# Mutations at the interface of a minibinder and a PqqD family protein

An isoleucine on an exposed strand is the hub of this site on a PqqD family protein from an Oscillospiraceae bacterium. Its backbone pairs with a strand of the 67-residue starting minibinder, and it also meets that binder's second helix. All structures and binding outcomes here are computed, and none comes from an experiment.

Target: MRRKHMKRNENYILRQVADEYILVPLTSDFDFNGIIALNEVGKEIYDLLPQVASQEELIERLYATFDAPREEITADAEGFLAALREEKILLD

Starting binder and first lead: MSKRIEELLEEFREEFKKYSDDPEFPEALTEFLLSILEYYEENGIGVEKISFENKPNMLKIEFDPED

Co-folded model of the target and the binder:
């Protein structure tokens, strides 16, 4: 059985600007010239990606951290993960 | 720093105020963007404008090329 964690694109590096976090592409492999700023929640999710094997595990970790209904955490995580995939930050 | 880069950074400052209420974040991010734009200029990459897209828990900042 293959173990599989959610995988971040190694061609993005994380930098901190003031109290915010920025992903910077190291190469132009994805035809993207720019940067992506993450809020605090996005940074927490980004840090968890290599530690979880599935979206459900990610949601469980977030539910343990945030005082919010599980349905709201699920919808927020799903929306963010879709955005990360669109930008090629999260690789399946 | 060229006049074109200064114009792009001014547009960024005005647009970013719409996305964040942290008064120091726009200035710090502006300085970081300057270093990137100067790198692009040194490598012959022309930038026509800076575009913004607000997504769940992220702000995409894209440098649109000149024709």
């Amino acid at each position: 059985m293959r173990r599989k964690h959610m995988k971040r694109n190694e061609n993005y590096i994380l930098r901190q600007v003031a109290d915010e976090y920025i992903l910077v592409p190291l190469t132009s492999d994805f035809d993207f010239n720019g940067i992506i700023a993450l809020n605090e929640v996005g940074k927490e999710i980004y840090d968890l990606l290599p530690q979880v094997a599935s979206q459900e595990e990610l949601i469980e970790r977030l539910y343990a951290t945030f005082d919010a209904p599980r349905e709201e955490i699920t919808a927020d995580a799903e929306g963010f993960l879709a955005a990360l995939r669109e930008e090629k930050i999260l690789l399946d | 720093m060229s006049k074109r880069i200064e114009e792009l950074l001014e547009e960024f400052r005005e647009e970013f105020k719409k996305y964040s209420d942290d008064p120091e974040f726009p200035e710090a991010l502006t300085e970081f963007l300057l270093s990137i734009l100067e790198y692009y200029e040194e490598n012959g990459i022309g930038v026509e404008k800076i575009s913004f897209e607000n997504k769940p828990n992220m702000l995409k900042i894209e440098f649109d090329p000149e024709d």

Each round mutates the current lead, which is replaced only when a variant is favored over it.

## Round 1: A28F+F32L+K60Y

A28F+F32L+K60Y is predicted to bind much worse. In the second helix, Phe28 reaches target Arg15 and Val17, but the smaller Leu32 gives up target Arg15, Ile22 and Ile35. On the second strand, Tyr60 loses the salt bridge to target Glu87. Either loss could contribute.

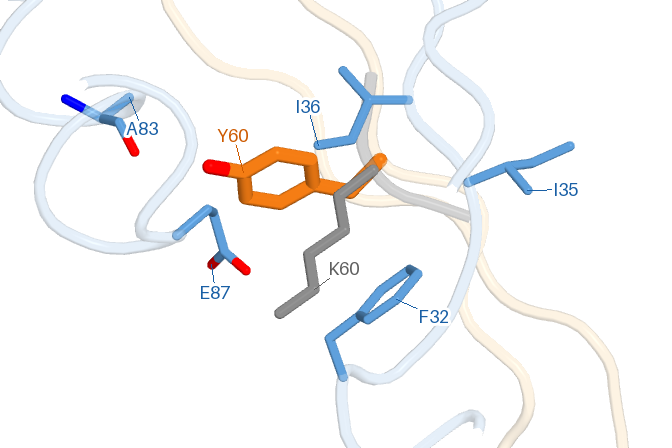
K60Y, with the old side chain gray, the new one orange, and target Phe32, Ile36 and Glu87 blue. Each close-up shows one of several predicted models, with close polar atoms joined by dashes; some don't hold up in repeat predictions, and the text doesn't count them.

## Round 2: D22N+F63L

D22N+F63L is strongly favored by the calculation and becomes the current lead. Loop residue Asp22 sits near the similarly negative target Asp19, whereas neutral Asn22 hydrogen-bonds to target Glu20 and the Ala18 backbone. Leu63 keeps its strand pairing while its packing shifts from target Asn33 and Gly34 to target Phe32. Relief of repulsion is a plausible cause, though neither mutation is tested alone.

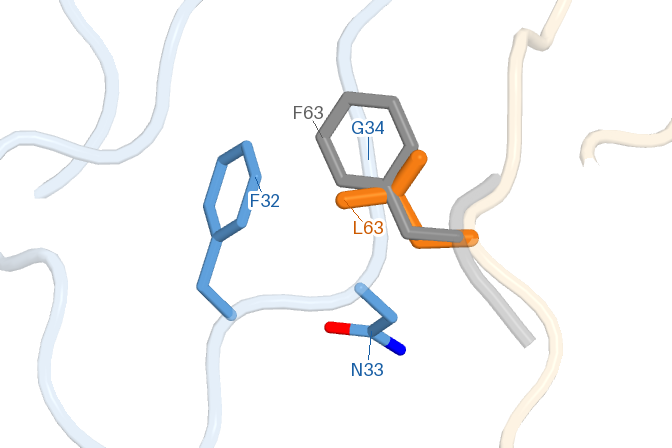
F63L beside target Phe32, Asn33 and Gly34.

## Round 3: N43H+P65K

N43H+P65K is predicted to impair binding greatly. Helix position 43 rests on target Phe30 before and after, and Lys65 adds a hydrogen bond to that residue's backbone where proline has no lasting contact. These contacts do not explain the decline.

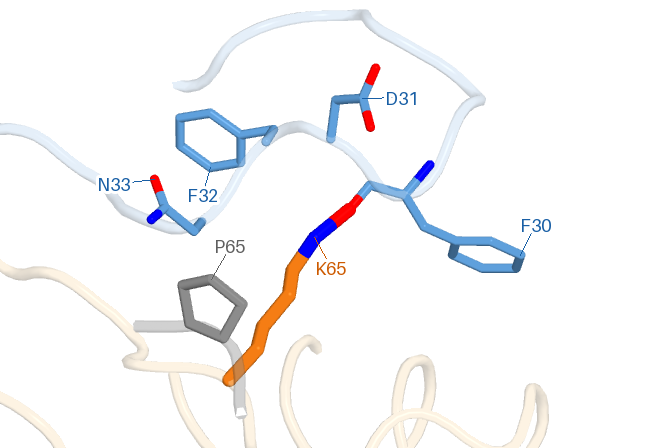
P65K with target Phe30 through Asn33.

## Round 4: Y39F+L63F

Y39F+L63F is predicted to bind worse. Helix position 39 loses a marginal contact with target Asp29, and Phe63 returns to target Asn33 and Gly34. Binder Asn22 also loses its hydrogen bonds. This suggests that leucine suits position 63 better, although Y39F may share responsibility.

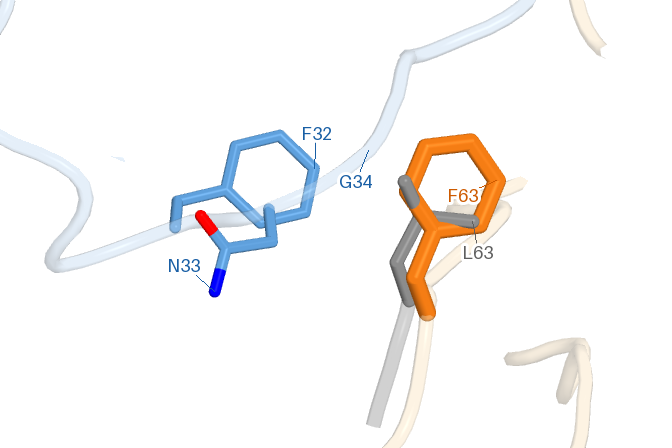
L63F against target Phe32, Asn33 and Gly34.

## Round 5: E14K+E24K+Y40Q

E14K+E24K+Y40Q is predicted to improve binding and is carried forward. In the second helix, Gln40 trades tyrosine's packing and hydrogen bond with target Phe32 for a hydrogen bond to target Asn33. Lys14 makes no persistent contact and Lys24 only grazes target Ala18, but their charge may complement this acidic target. The contributions cannot be separated.

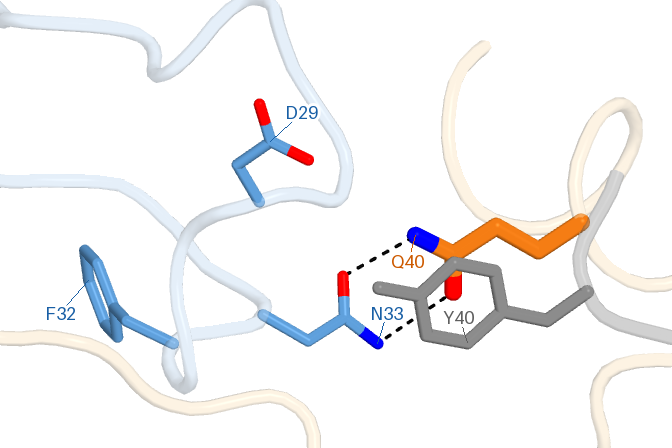
Y40Q near target Asp29, Phe32 and Asn33.

## Round 6: Y39S+N57G

Y39S+N57G leaves predicted binding about the same, so the current lead stays. Position 39 remains disengaged. In the loop, Gly57 retains the backbone bond to target Asn39 but sheds asparagine's other contacts with target Asn39, Val41, Asp76 and Phe80. The side chain thus appears dispensable, however well connected it looks.

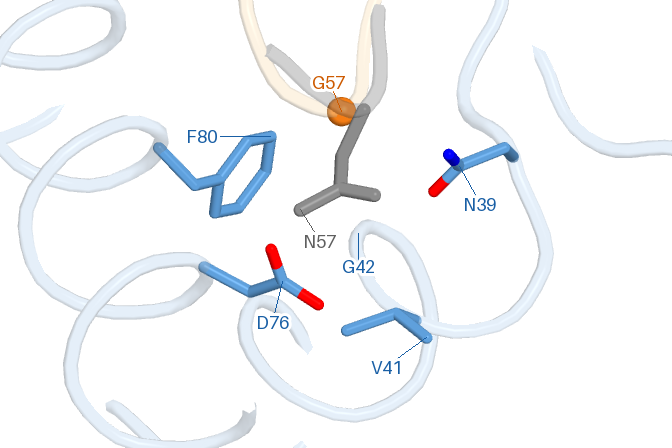
N57G among target Asn39, Val41, Asp76 and Phe80.

## Round 7: V47L+P56F+L63Y

The calculation strongly disfavors V47L+P56F+L63Y. Loop position 47 stays off the interface, Phe56 adds contact with target Asp76, and Tyr63 reaches target Gly34 but loses a hydrogen bond to target Asn33. Removing proline's rigidity from the loop may cost more than the added packing returns.

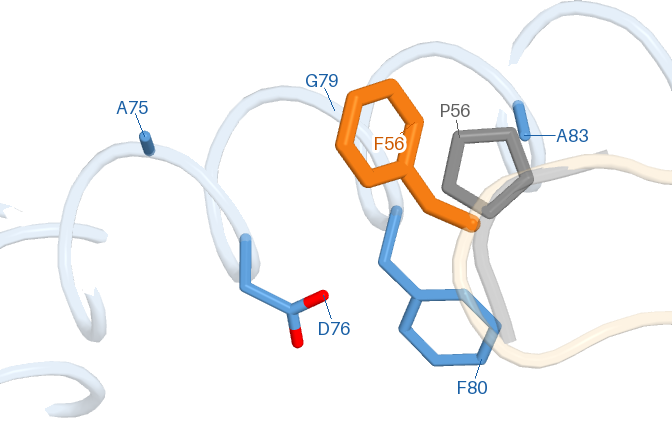
P56F beside target Asp76, Gly79 and Phe80.

## Round 8: F32N+P56A+L63K

F32N+P56A+L63K is predicted to bind far worse, and the variant cannot be placed reliably on the target. In the current lead, binder Phe32 covers target Ile22 and Val24, a nonpolar surface that asparagine probably suits poorly. Pro56 and Leu63 also touch the target, so the cause is unresolved.

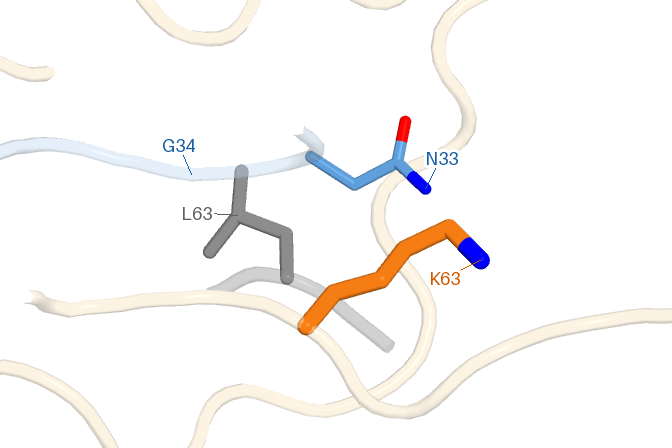
L63K with target Asn33 and Gly34.

## Round 9: K24R+K55R+P56M

K24R+K55R+P56M is heavily disfavored by the calculation. Arg24 makes no stable contact. On the first strand, Arg55 keeps the salt bridge to target Glu86 but not Glu87, while Met56 leaves target Gly79 and Phe80 for Asp76. Binder Asn22 disengages too. Keeping a positive charge at 55 does not by itself preserve the interface.

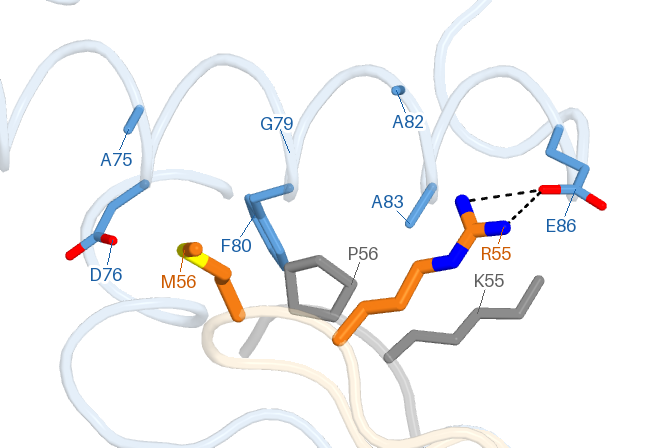
K55R+P56M near target Asp76, Gly79, Phe80, Ala83 and Glu86.

## Round 10: L29M+K55H+P56L

L29M+K55H+P56L is predicted to impair binding severely, and no dependable complex emerges. Mostly neutral histidine is probably a poor substitute for lysine beside target Glu86 and Glu87. The packing of binder Leu29 and Pro56 may also be disturbed.

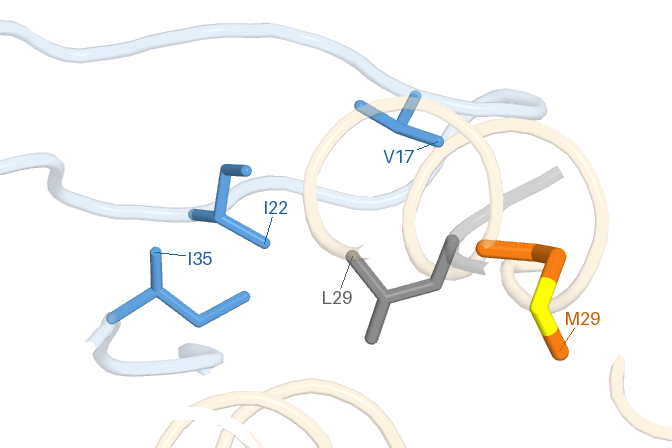
L29M, overlaid on the earlier design's pose, with target Val17, Ile22 and Ile35.

## Round 11: L29S+L33P+E62Q

L29S+L33P+E62Q is predicted to bind much worse. Replacing the helix leucines removes their hydrophobic contact with target Ile22 and Ile35, and proline likely distorts the helix. Strand residue Gln62 still lies against target Phe32, making it a less obvious cause.

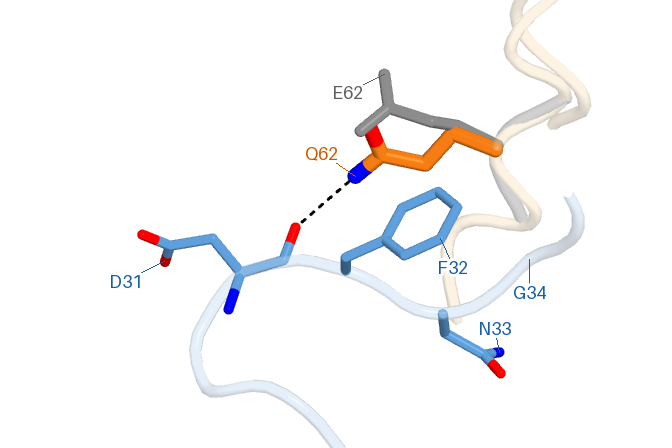
E62Q alongside target Asp31 through Gly34.

## Round 12: A28M+L33W

The calculation disfavors A28M+L33W by a wide margin. Met28 settles against target Val17 and Ala18, and Trp33 extends to target Gly34, but binder Leu29 and Phe32 lose target Ile22. The extra bulk may shift the helix off its seat.

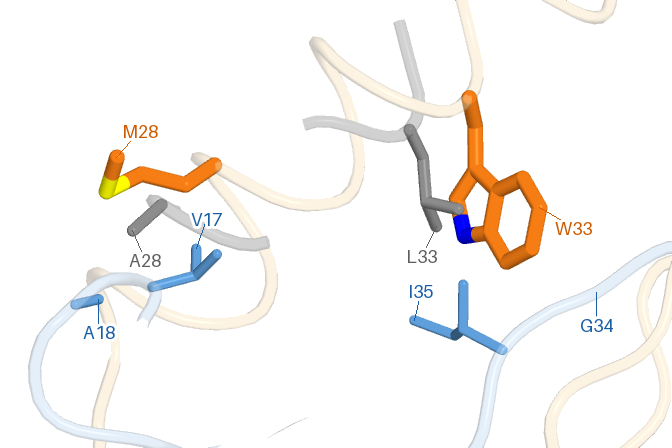
A28M+L33W with target Val17, Ala18, Gly34 and Ile35.

## Round 13: F32W+N57V+L59M

F32W+N57V+L59M is predicted to bind far worse, leaving no trustworthy arrangement to inspect. Tryptophan may crowd target Ile22 and Val24. Because glycine is tolerated at 57, any harm from valine more likely reflects its branched shape than missing asparagine contacts. How Met59 affects pairing with target Ala37 is unknown.

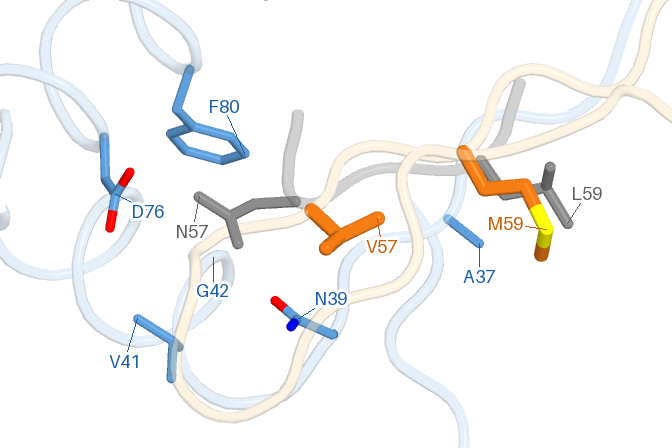
N57V+L59M near target Ala37, Asn39, Val41 and Phe80.

## Round 14: K55A+L59E

K55A+L59E is predicted to impair binding sharply, and the binder's placement becomes uncertain. Alanine cannot form salt bridges with target Glu86 and Glu87, while Glu59 puts a charge on the strand paired with target Ala37. Both make the binder more negative, which probably suits this acidic site poorly.

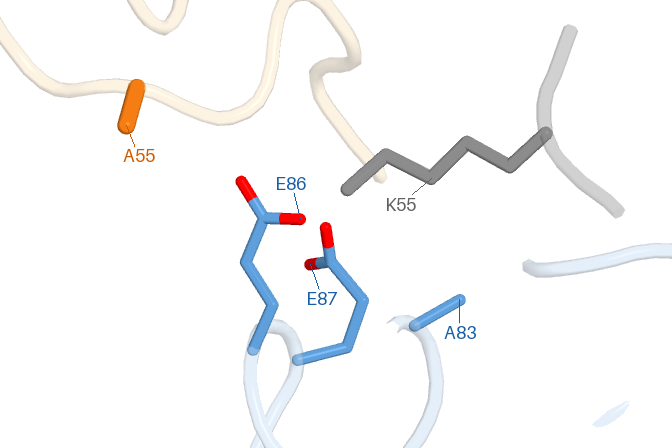
K55A, superimposed on the earlier design's pose, with target Ala83, Glu86 and Glu87.

## Round 15: L29F+P56G

L29F+P56G is strongly disfavored by the calculation. Phe29 keeps leucine's partners, target Ile22 and Ile35, but binder Leu33 loses the latter. Gly56 leaves target Gly79 and Phe80. A crowded helix face and a looser loop are both plausible causes.

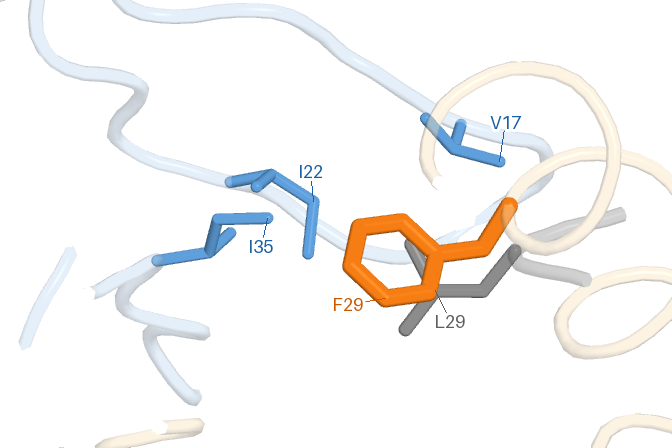
L29F against target Val17, Ile22 and Ile35.

## Round 16: I45M+K55Q+I61V

I45M+K55Q+I61V is predicted to bind much worse. Loop position 45 remains unengaged, and Val61 preserves pairing and packing with target Ile35. Gln55 loses the salt bridges, and binder Glu53 now lies near target Glu86, pointing to charge as a likely factor.

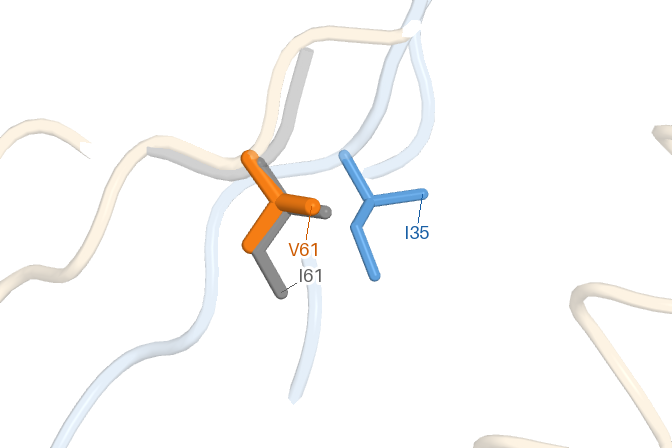
I61V beside target Ile35.

## Round 17: F25H+K60V+E62V

F25H+K60V+E62V is predicted to impair binding greatly. In the helix, His25 abandons target Val17, Ile22 and Ala37 for Ala18 and Asp19. Val60 loses the salt bridge to target Glu87, and Val62 leaves target Phe32. Lost hydrophobic packing and lost charge pairing may both matter.

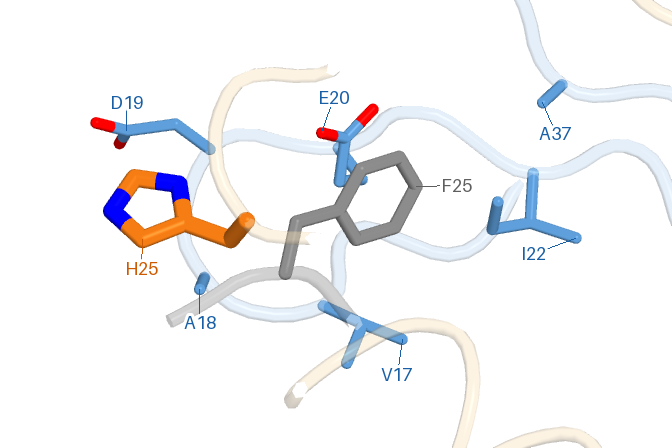
F25H among target Val17, Ala18, Asp19, Glu20, Ile22 and Ala37.

## The final design

The best design is the round 5 variant, carrying E14K+D22N+E24K+Y40Q+F63L. It is predicted to bind far better than the starting binder, with a confidently modelled interface.

Final binder: MSKRIEELLEEFRKEFKKYSDNPKFPEALTEFLLSILEYQEENGIGVEKISFENKPNMLKIELDPED

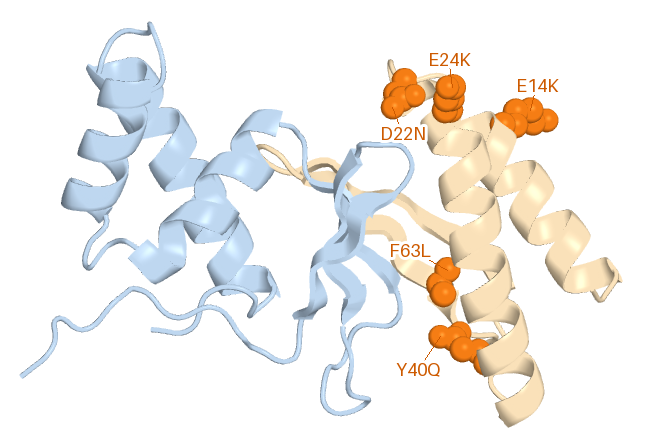
The final complex, with the target pale blue, the binder pale orange, and side chains that differ from the start as orange spheres.

## What the target wants from a binder

The predictions favor backbone pairing of binder positions 57, 59, 61 and 63 with target Asn39, Ala37, Ile35 and Asn33, with binder Met58 lodged against target Ile36, Phe80, Ala83 and Leu84. Alongside, a hydrophobic helix face of Phe25, Leu29, Phe32 and Leu33 covers target Val17, Ile22, Val24 and Ile35.

Around this core, they favor lysines at 55 and 60 facing the target's glutamates, rigid proline at 56, neutral amides at 22 and 40, and leucine over an aromatic at 63. Since mutations always come in groups, these preferences are inferred. The calculations argue against acidic residues beside target carboxylates, against replacing Lys55, Pro56 or Lys60, and against making the helix's hydrophobic patch smaller, more polar or bulkier.